User: My target is an Asp23/Gls24 family envelope stress response protein from Eubacteriales.

Target sequence: MSELKQQVKNRYASFIASICNNAIEKTVGISKESNLVKSRIARNMLKDKNVHVYFDDNNIIIDMYVNVDFGISIPEVVCSLQELIKNDVEKETSFSVKQININVTNINL

Starting minibinder, 76 residues: SNITIKVTRNFEEGKTIDTIEVGGDDLVIIVEREYEGDSLKVKLIVQVGPPDDRDEEVFDITNEQAEAVLKALLGN

Predicted starting complex, target first:
């Protein structure tokens, strides 16, 4: 059933999003976009909304939103984040990462 | 802020292509790096005009020139 297949994709997307956000936490100078929600309960319900995962068979496209600290080398730090995400996702799942898009939403002062 | 920053990395068979796009209202600057084996090809793409009617110029540049452009656009 297509609805059951969609539920499985949603669970994989949530898992992959958590991998991406863990990679953000390991990367100095980058933080996830989370300033939209102040409630702890609502924040937990929305915690991985900064990461969108699109499936094309066994290939995935990751589209994510981050904030970066002022003064970091965005090219170098974001490249390191993308490599970490690809490695972690492909290690923890059977999916192949085809593309990682990182949108810088804000620069932290 | 009117400035957008998007960093994309594409993993293709045999090569990796990354882009850094810095966009404003009428100007978009894209630095594209293509890694294939030991080869690195770097392009600067300059798009001028409103989103629906942009003219584009493409320059083959060195990686050192690309780093200078990104430093000028993004700081540090």
């Amino acid at each position: 059933m297509s609805e059951l297949k969609q539920q499985v994709k949603n669970r994989y997307a949530s898992f992959i999003a958590s991998i991406c956000n863990n990679a953000i936490e390991k990367t100095v100078g980058i933080s996830k976009e989370s300033n939209l929600v102040k409630s702890r309960i609502a924040r937990n319900m929305l915690k991985d909304k900064n990461v969108h995962v699109y499936f094309d068979d066994n290939n995935i496209i990751i589209d994510m939103y981050v904030n970066v600290d002022f003064g970091i080398s965005i090219p170098e730090v974001v490249c390191s984040l993308q490599e970490l995400i690809k490695n972690d996702v492909e290690k923890e799942t059977s999916f192949s990462v085809k593309q990682i898009n990182i949108n810088v939403t804000n620069i932290n002062l | 802020s009117n400035i957008t920053i998007k960093v994309t990395r594409n993993f293709e068979e045999g090569k990796t292509i990354d882009t850094i796009e810095v966009g404003g209202d009428d100007l978009v600057i894209i630095v594209e790096r293509e890694y294939e084996g030991d080869s690195l090809k770097v392009k600067l793409i300059v798009q001028v005009g409103p989103p629906d009617d942009r003219d584009e110029e493409v320059f083959d540049i060195t990686n050192e020139q690309a780093e200078a452009v990104l430093k000028a656009l993004l700081g540090n």

Where is the site?

Model: It spans a target strand, Q99 to V104, and a helix carrying I74, P75, V78, Q82, E83 and K86. The binder's first strand pairs with that strand and points alternate side chains toward the helix. Every structure and binding effect here is computed, not measured.

User: My colleague thinks I5Y, in that first strand, weakens binding. Is that true?

Model: Yes, predicted binding is far weaker. Tyrosine keeps isoleucine's contacts with target I74 and V104, while binder I20 loses target P75 and other contacts form. The ring may be too bulky, but the contacts give no clear cause. The start remains the parent sequence, the best so far.

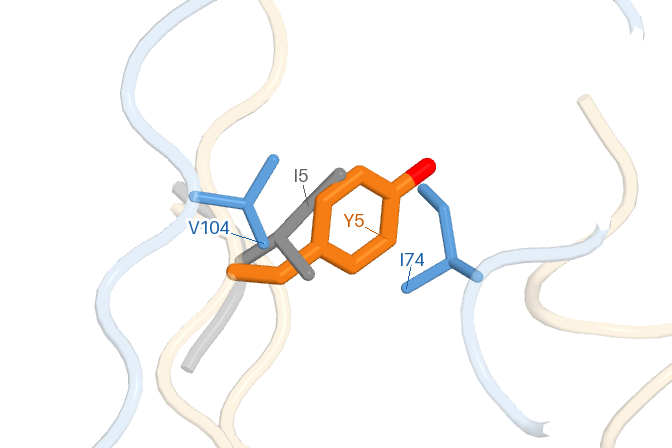
I5Y beside target I74 and V104, with the old side chain gray, the new one orange and target residues blue. Each close-up shows one of several predicted models, with close polar atoms joined by dashes; only those that persist from model to model count as bonds in the text.

User: Pick the word for binding with F11W: stronger or weaker?

Model: Stronger, as modelled. Both rings, at the strand's far end, touch target K86 and I100, but tryptophan rests against Q82 and Q99 in place of V97 and K98. Its broader face probably bridges helix and strand better. W11 joins the parent sequence.

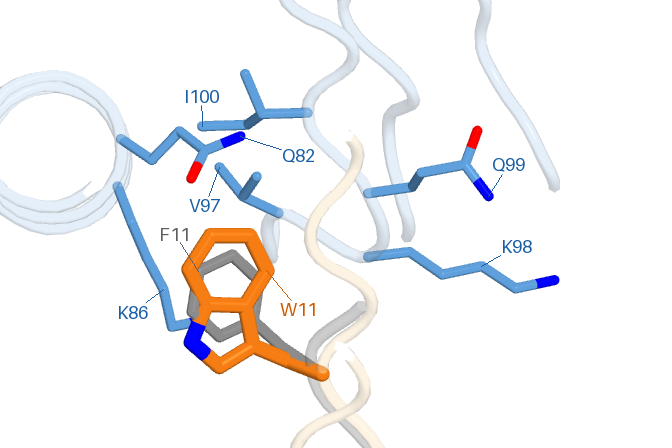
F11W among target Q82, K86, Q99 and I100.

User: Which way does V7L shift affinity?

Model: Upward, by prediction. This mid-strand residue keeps target V78 and now reaches I74, suggesting that the longer side chain covers more of the hydrophobic patch. L7 is carried forward.

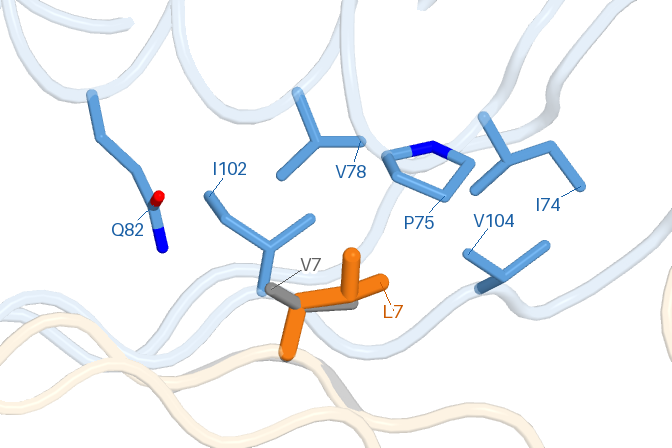
V7L near target I74 and V78.

User: Any binding benefit from R9K, two residues along?

Model: None; it is a predicted liability. Lysine lies against target Q82 but loses arginine's salt bridge to E83, the likely cost. The parent sequence keeps R9.

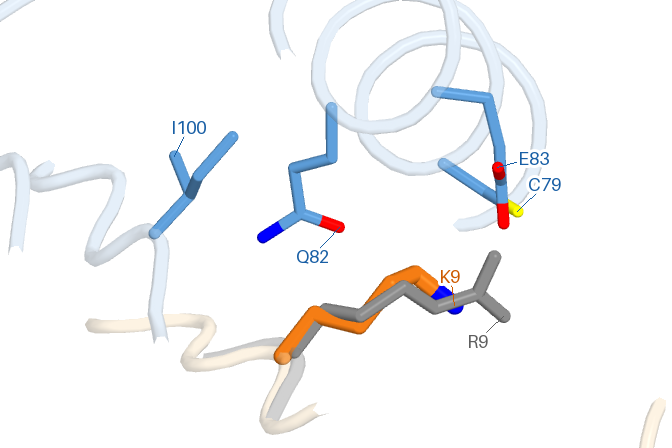
R9K with target Q82 and E83.

User: Is my colleague right that W11Y binds more poorly than the parent sequence?

Model: Yes, according to the prediction. Tyrosine gains a hydrogen bond to target E83 but gives up Q82 and Q99, and binder L7 loses target I74. The new bond apparently cannot repay the lost packing.

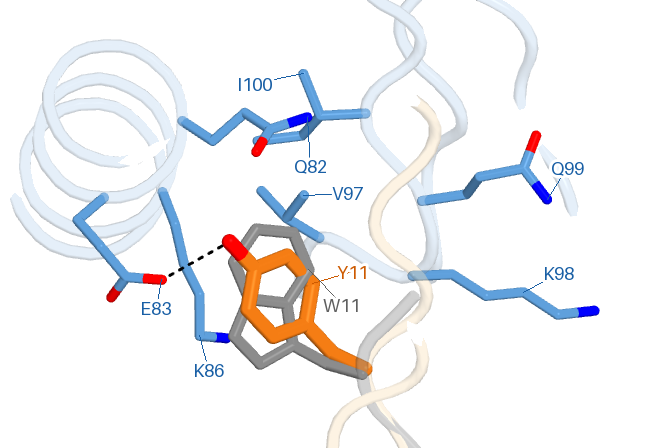
W11Y with target Q82, E83 and Q99.

User: Stronger or weaker with I5M, L7I and I20V together?

Model: Weaker, as computed. M5 gains target I74 while I7 loses it, and V20, on the binder's second strand, no longer reaches target P75. This trial cannot assign the loss to one replacement.

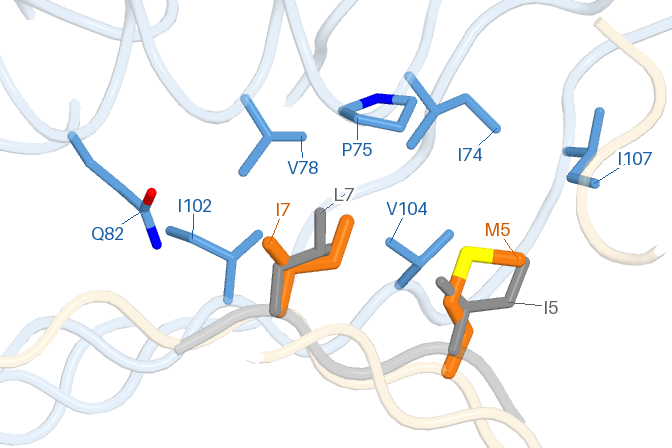
L7I and I5M near target I74, V78 and V104.

User: Predict the direction for R9K, I20V and E57T combined.

Model: Upward; affinity is expected to rise. K9 again trades the salt bridge with target E83 for contact with Q82, and V20 loses target P75. Position 57, on the binder's fifth strand, has no lasting target contact before or after. The contacts do not explain the gain, especially as R9K alone fares worse. All three enter the parent sequence.

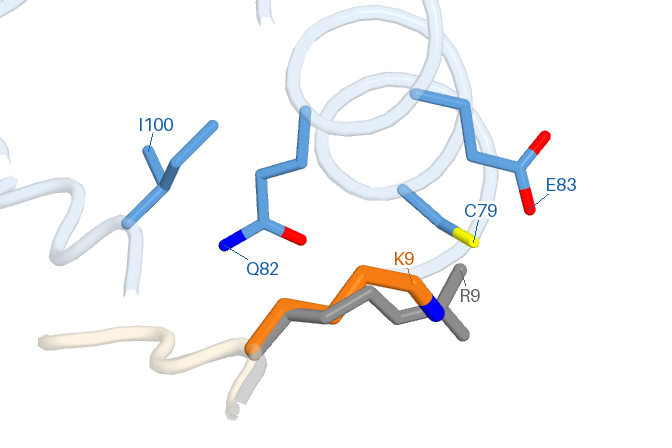
R9K beside target C79, Q82 and E83.

User: Does binding benefit from N10D?

Model: No, it is predicted to suffer. Asparagine only grazes target K98 and Q99, whereas aspartate packs against Q99 and hydrogen-bonds to it. Binder N76 loses target S73, but other contacts appear, leaving the cause unclear.

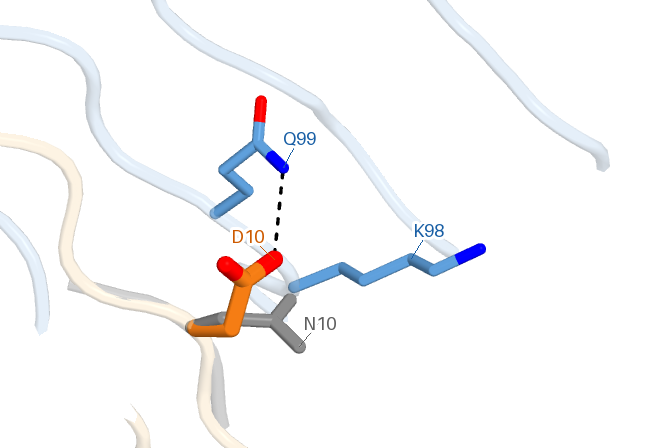
N10D beside target K98 and Q99.

User: My colleague expects poorer binding from K9S. Do you agree?

Model: Yes, far poorer in the model. Serine hydrogen-bonds to target Q82, and the binder shifts: position 9 pairs with target I102 instead of I100, and binder L7 takes over target V104 from I5. A long side chain here may help keep the strands in register.

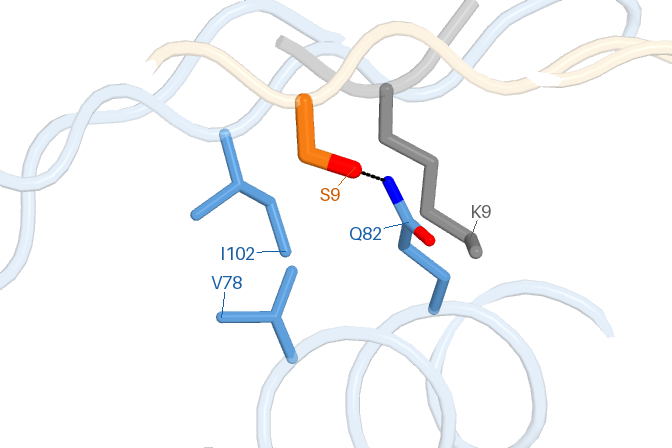
K9S with target V78, Q82 and I102, the old binder laid onto the new pose.

User: Stronger or weaker for L70K, in the binder's helix?

Model: Much weaker, by prediction. Leucine only brushes target P75, while lysine presses against it, plausibly bringing a charge onto a nonpolar surface.

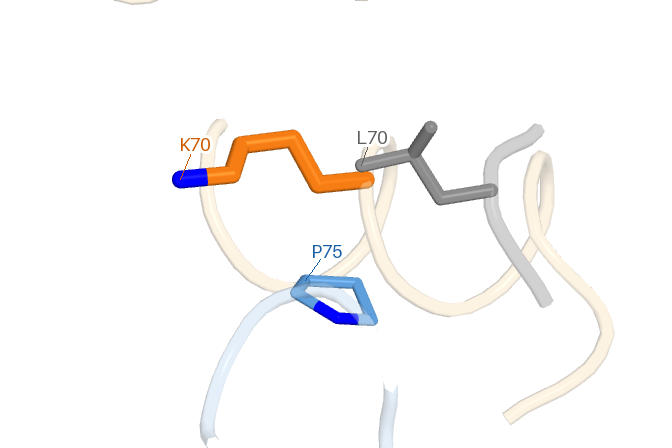
L70K beside target P75.

User: Where does W11R send affinity?

Model: Sharply downward, as modelled. Arginine forms a salt bridge with target E83 but loses the ring's packing against Q82, V97, Q99 and I100. Repulsion from nearby target K86 probably adds to the cost.

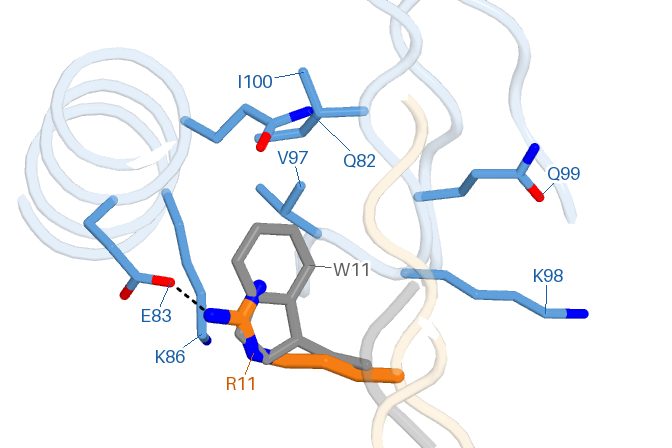
W11R among target E83, K86, V97 and I100.

User: Any gain from T8S, G24T and D26N?

Model: No predicted benefit, and no harm. S8 keeps the hydrogen bond to target N101 but loses threonine's contact with Q99. Neither loop position engages the target steadily, before or after. The parent sequence stays unchanged.

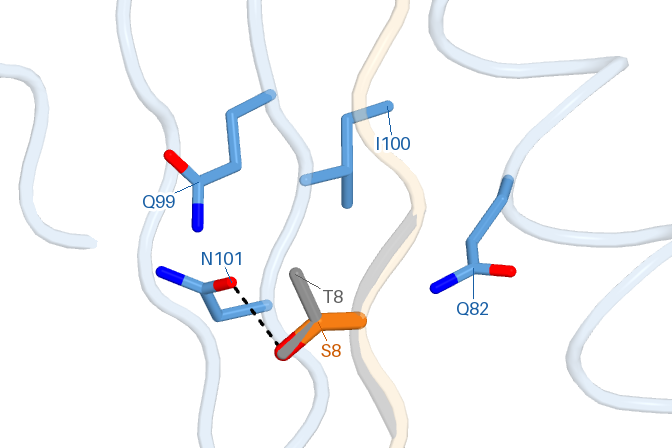
T8S near target Q99 and N101.

User: My colleague suspects that S1D, N10E and T57V together weaken binding. Your opinion?

Model: The prediction agrees. E10 only skims target K98 and Q99, as asparagine does, and binder positions 1 and 57 still lack stable target contacts. Binder I3 and T4 actually gain contacts, so the interface leaves this loss unexplained.

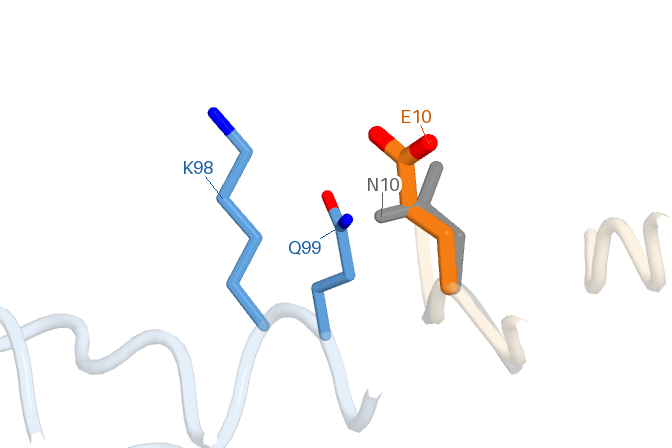
N10E beside target K98 and Q99.

User: Which word fits K9Q, stronger or weaker?

Model: Weaker, as computed. Glutamine retains both the packing against target Q82 and the backbone bond to I100. Losing the positive charge near target E83 is a plausible reason.

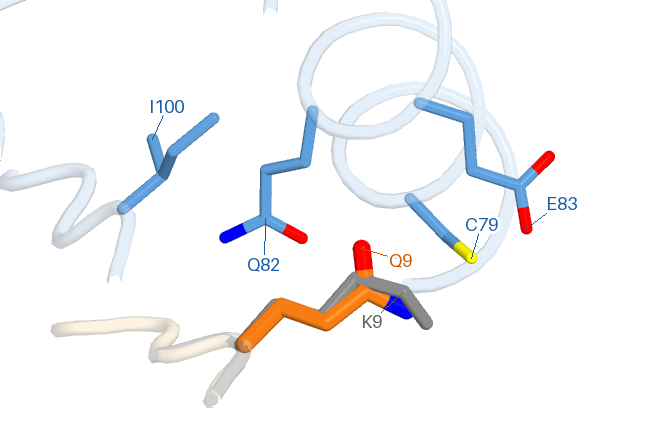
K9Q with target Q82, E83 and I100.

User: In which direction does L7A move affinity?

Model: Downward, by prediction. Alanine still touches target V78 but falls short of I74. Binder I5 picks up that contact, apparently without making up for the missing bulk.

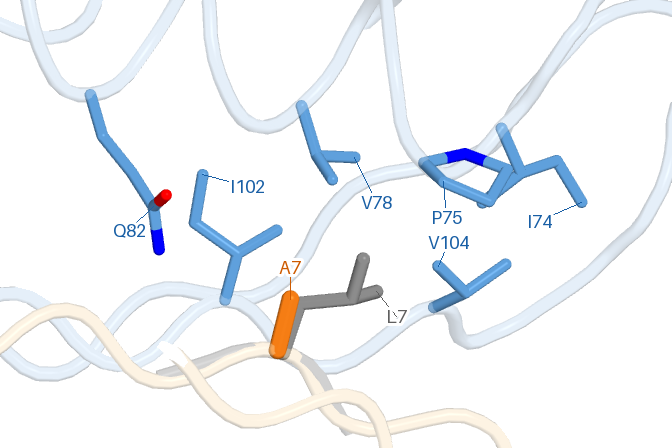
L7A near target I74 and V78.

User: Is L7Q any help to binding?

Model: None; it is a modelled liability. Glutamine keeps target V78 and hydrogen-bonds to the backbone of P75, but I74 again passes to binder I5. A polar amide probably suits this patch less well than leucine.

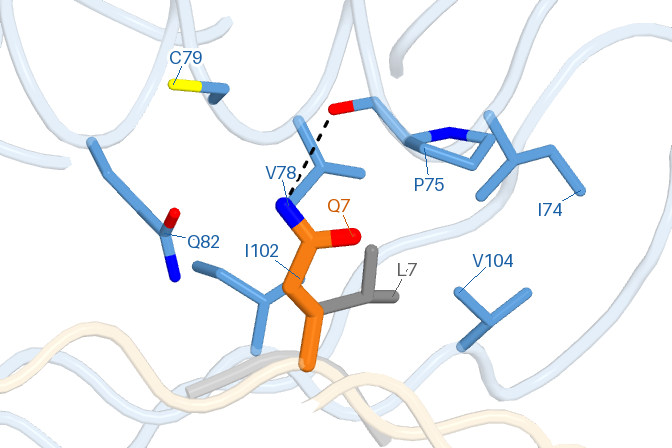
L7Q near target I74, P75 and V78.

User: Does combining K6E, L7F and K9G weaken binding, as my colleague believes?

Model: Yes, the predicted loss is large. Position 6 moves from target N101 to N103, F7 adds target P75 and V104, and G9 loses target Q82. Binder W11 and N76 also shed contacts. Glycine may loosen the strand, or the ring may crowd it, but the replacements cannot be judged separately.

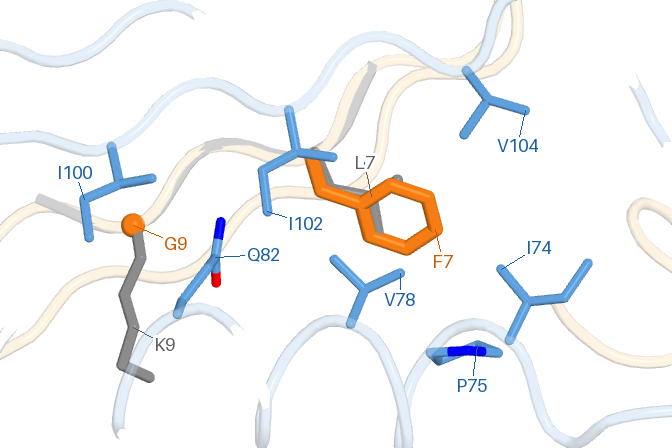
L7F and K9G with target P75, V78, Q82 and V104.

User: Is binding stronger or weaker with L7K?

Model: Far weaker, in the model. Lysine keeps target V78 and adds a hydrogen bond to Q82 but loses I74. Partly burying a charge in the hydrophobic patch is probably expensive.

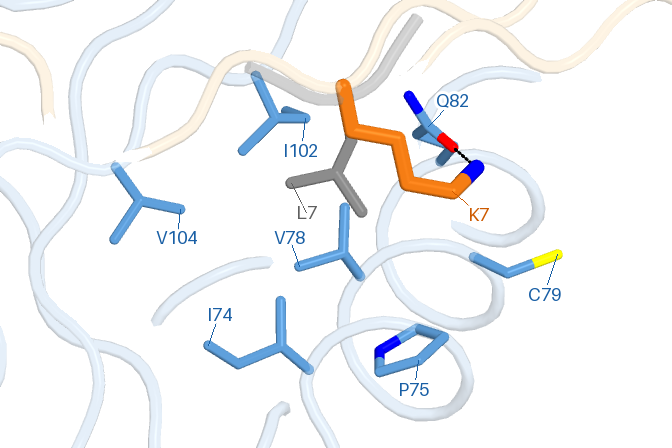
L7K near target I74, V78 and Q82.

User: Predict how K9E shifts affinity.

Model: Downward; a steep drop is expected. Glutamate keeps the backbone bond to target I100, loses the packing against Q82 and sits close to E83, where the two negative charges likely repel.

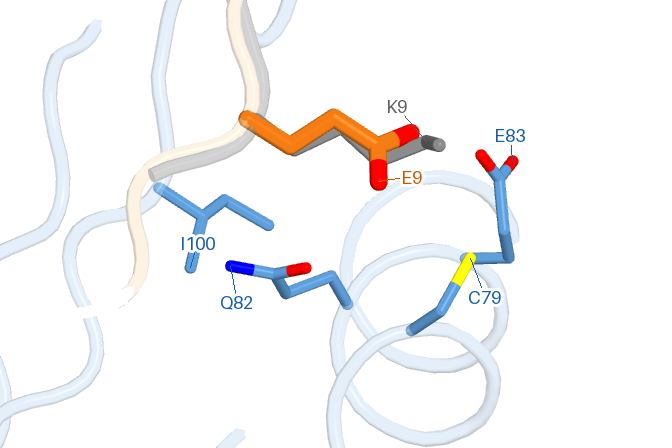
K9E with target Q82, E83 and I100.

User: Which design is best overall?

Model: The one carrying V7L, R9K, F11W, I20V and E57T. It is predicted to bind far better than the start, with a confidently modelled interface.

Its sequence: SNITIKLTKNWEEGKTIDTVEVGGDDLVIIVEREYEGDSLKVKLIVQVGPPDDRDETVFDITNEQAEAVLKALLGN

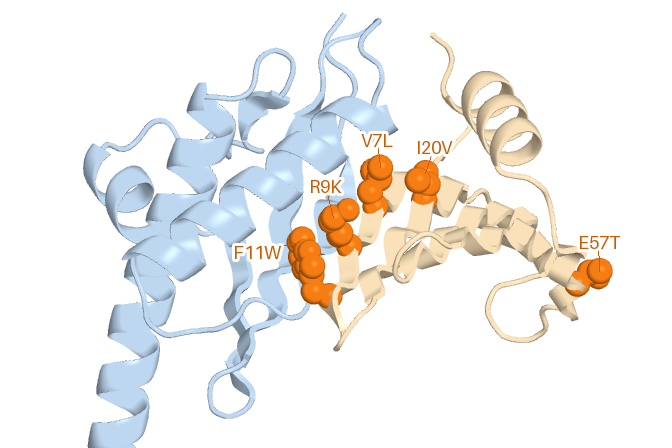
The whole final complex, target pale blue and binder pale orange, with side chains that differ from the start as orange spheres.

User: What does this target want from a binder?

Model: The predictions favor a strand whose positions 5, 7, 9 and 11 form backbone hydrogen bonds with target V104, I102, I100 and K98, respectively. Binder L74 and N76 add support at target P75, I72 and S73.

At binder position 11 they favor tryptophan, spanning helix and strand, over phenylalanine, tyrosine and especially arginine. At position 7 they favor leucine, which reaches both target I74 and V78, over shorter or polar side chains. Position 5 does much better with isoleucine than tyrosine. Position 9 prefers a long, positive side chain near target Q82 and E83: arginine beats lysine in the direct comparison, although the best design carries lysine along with I20V and E57T.

They argue against lysine at binder positions 7 and 70, serine or glutamate at 9, and aspartate at 10. An added hydrogen bond or salt bridge does not improve predicted binding in these trials when it comes at the expense of packing at 7 or 11.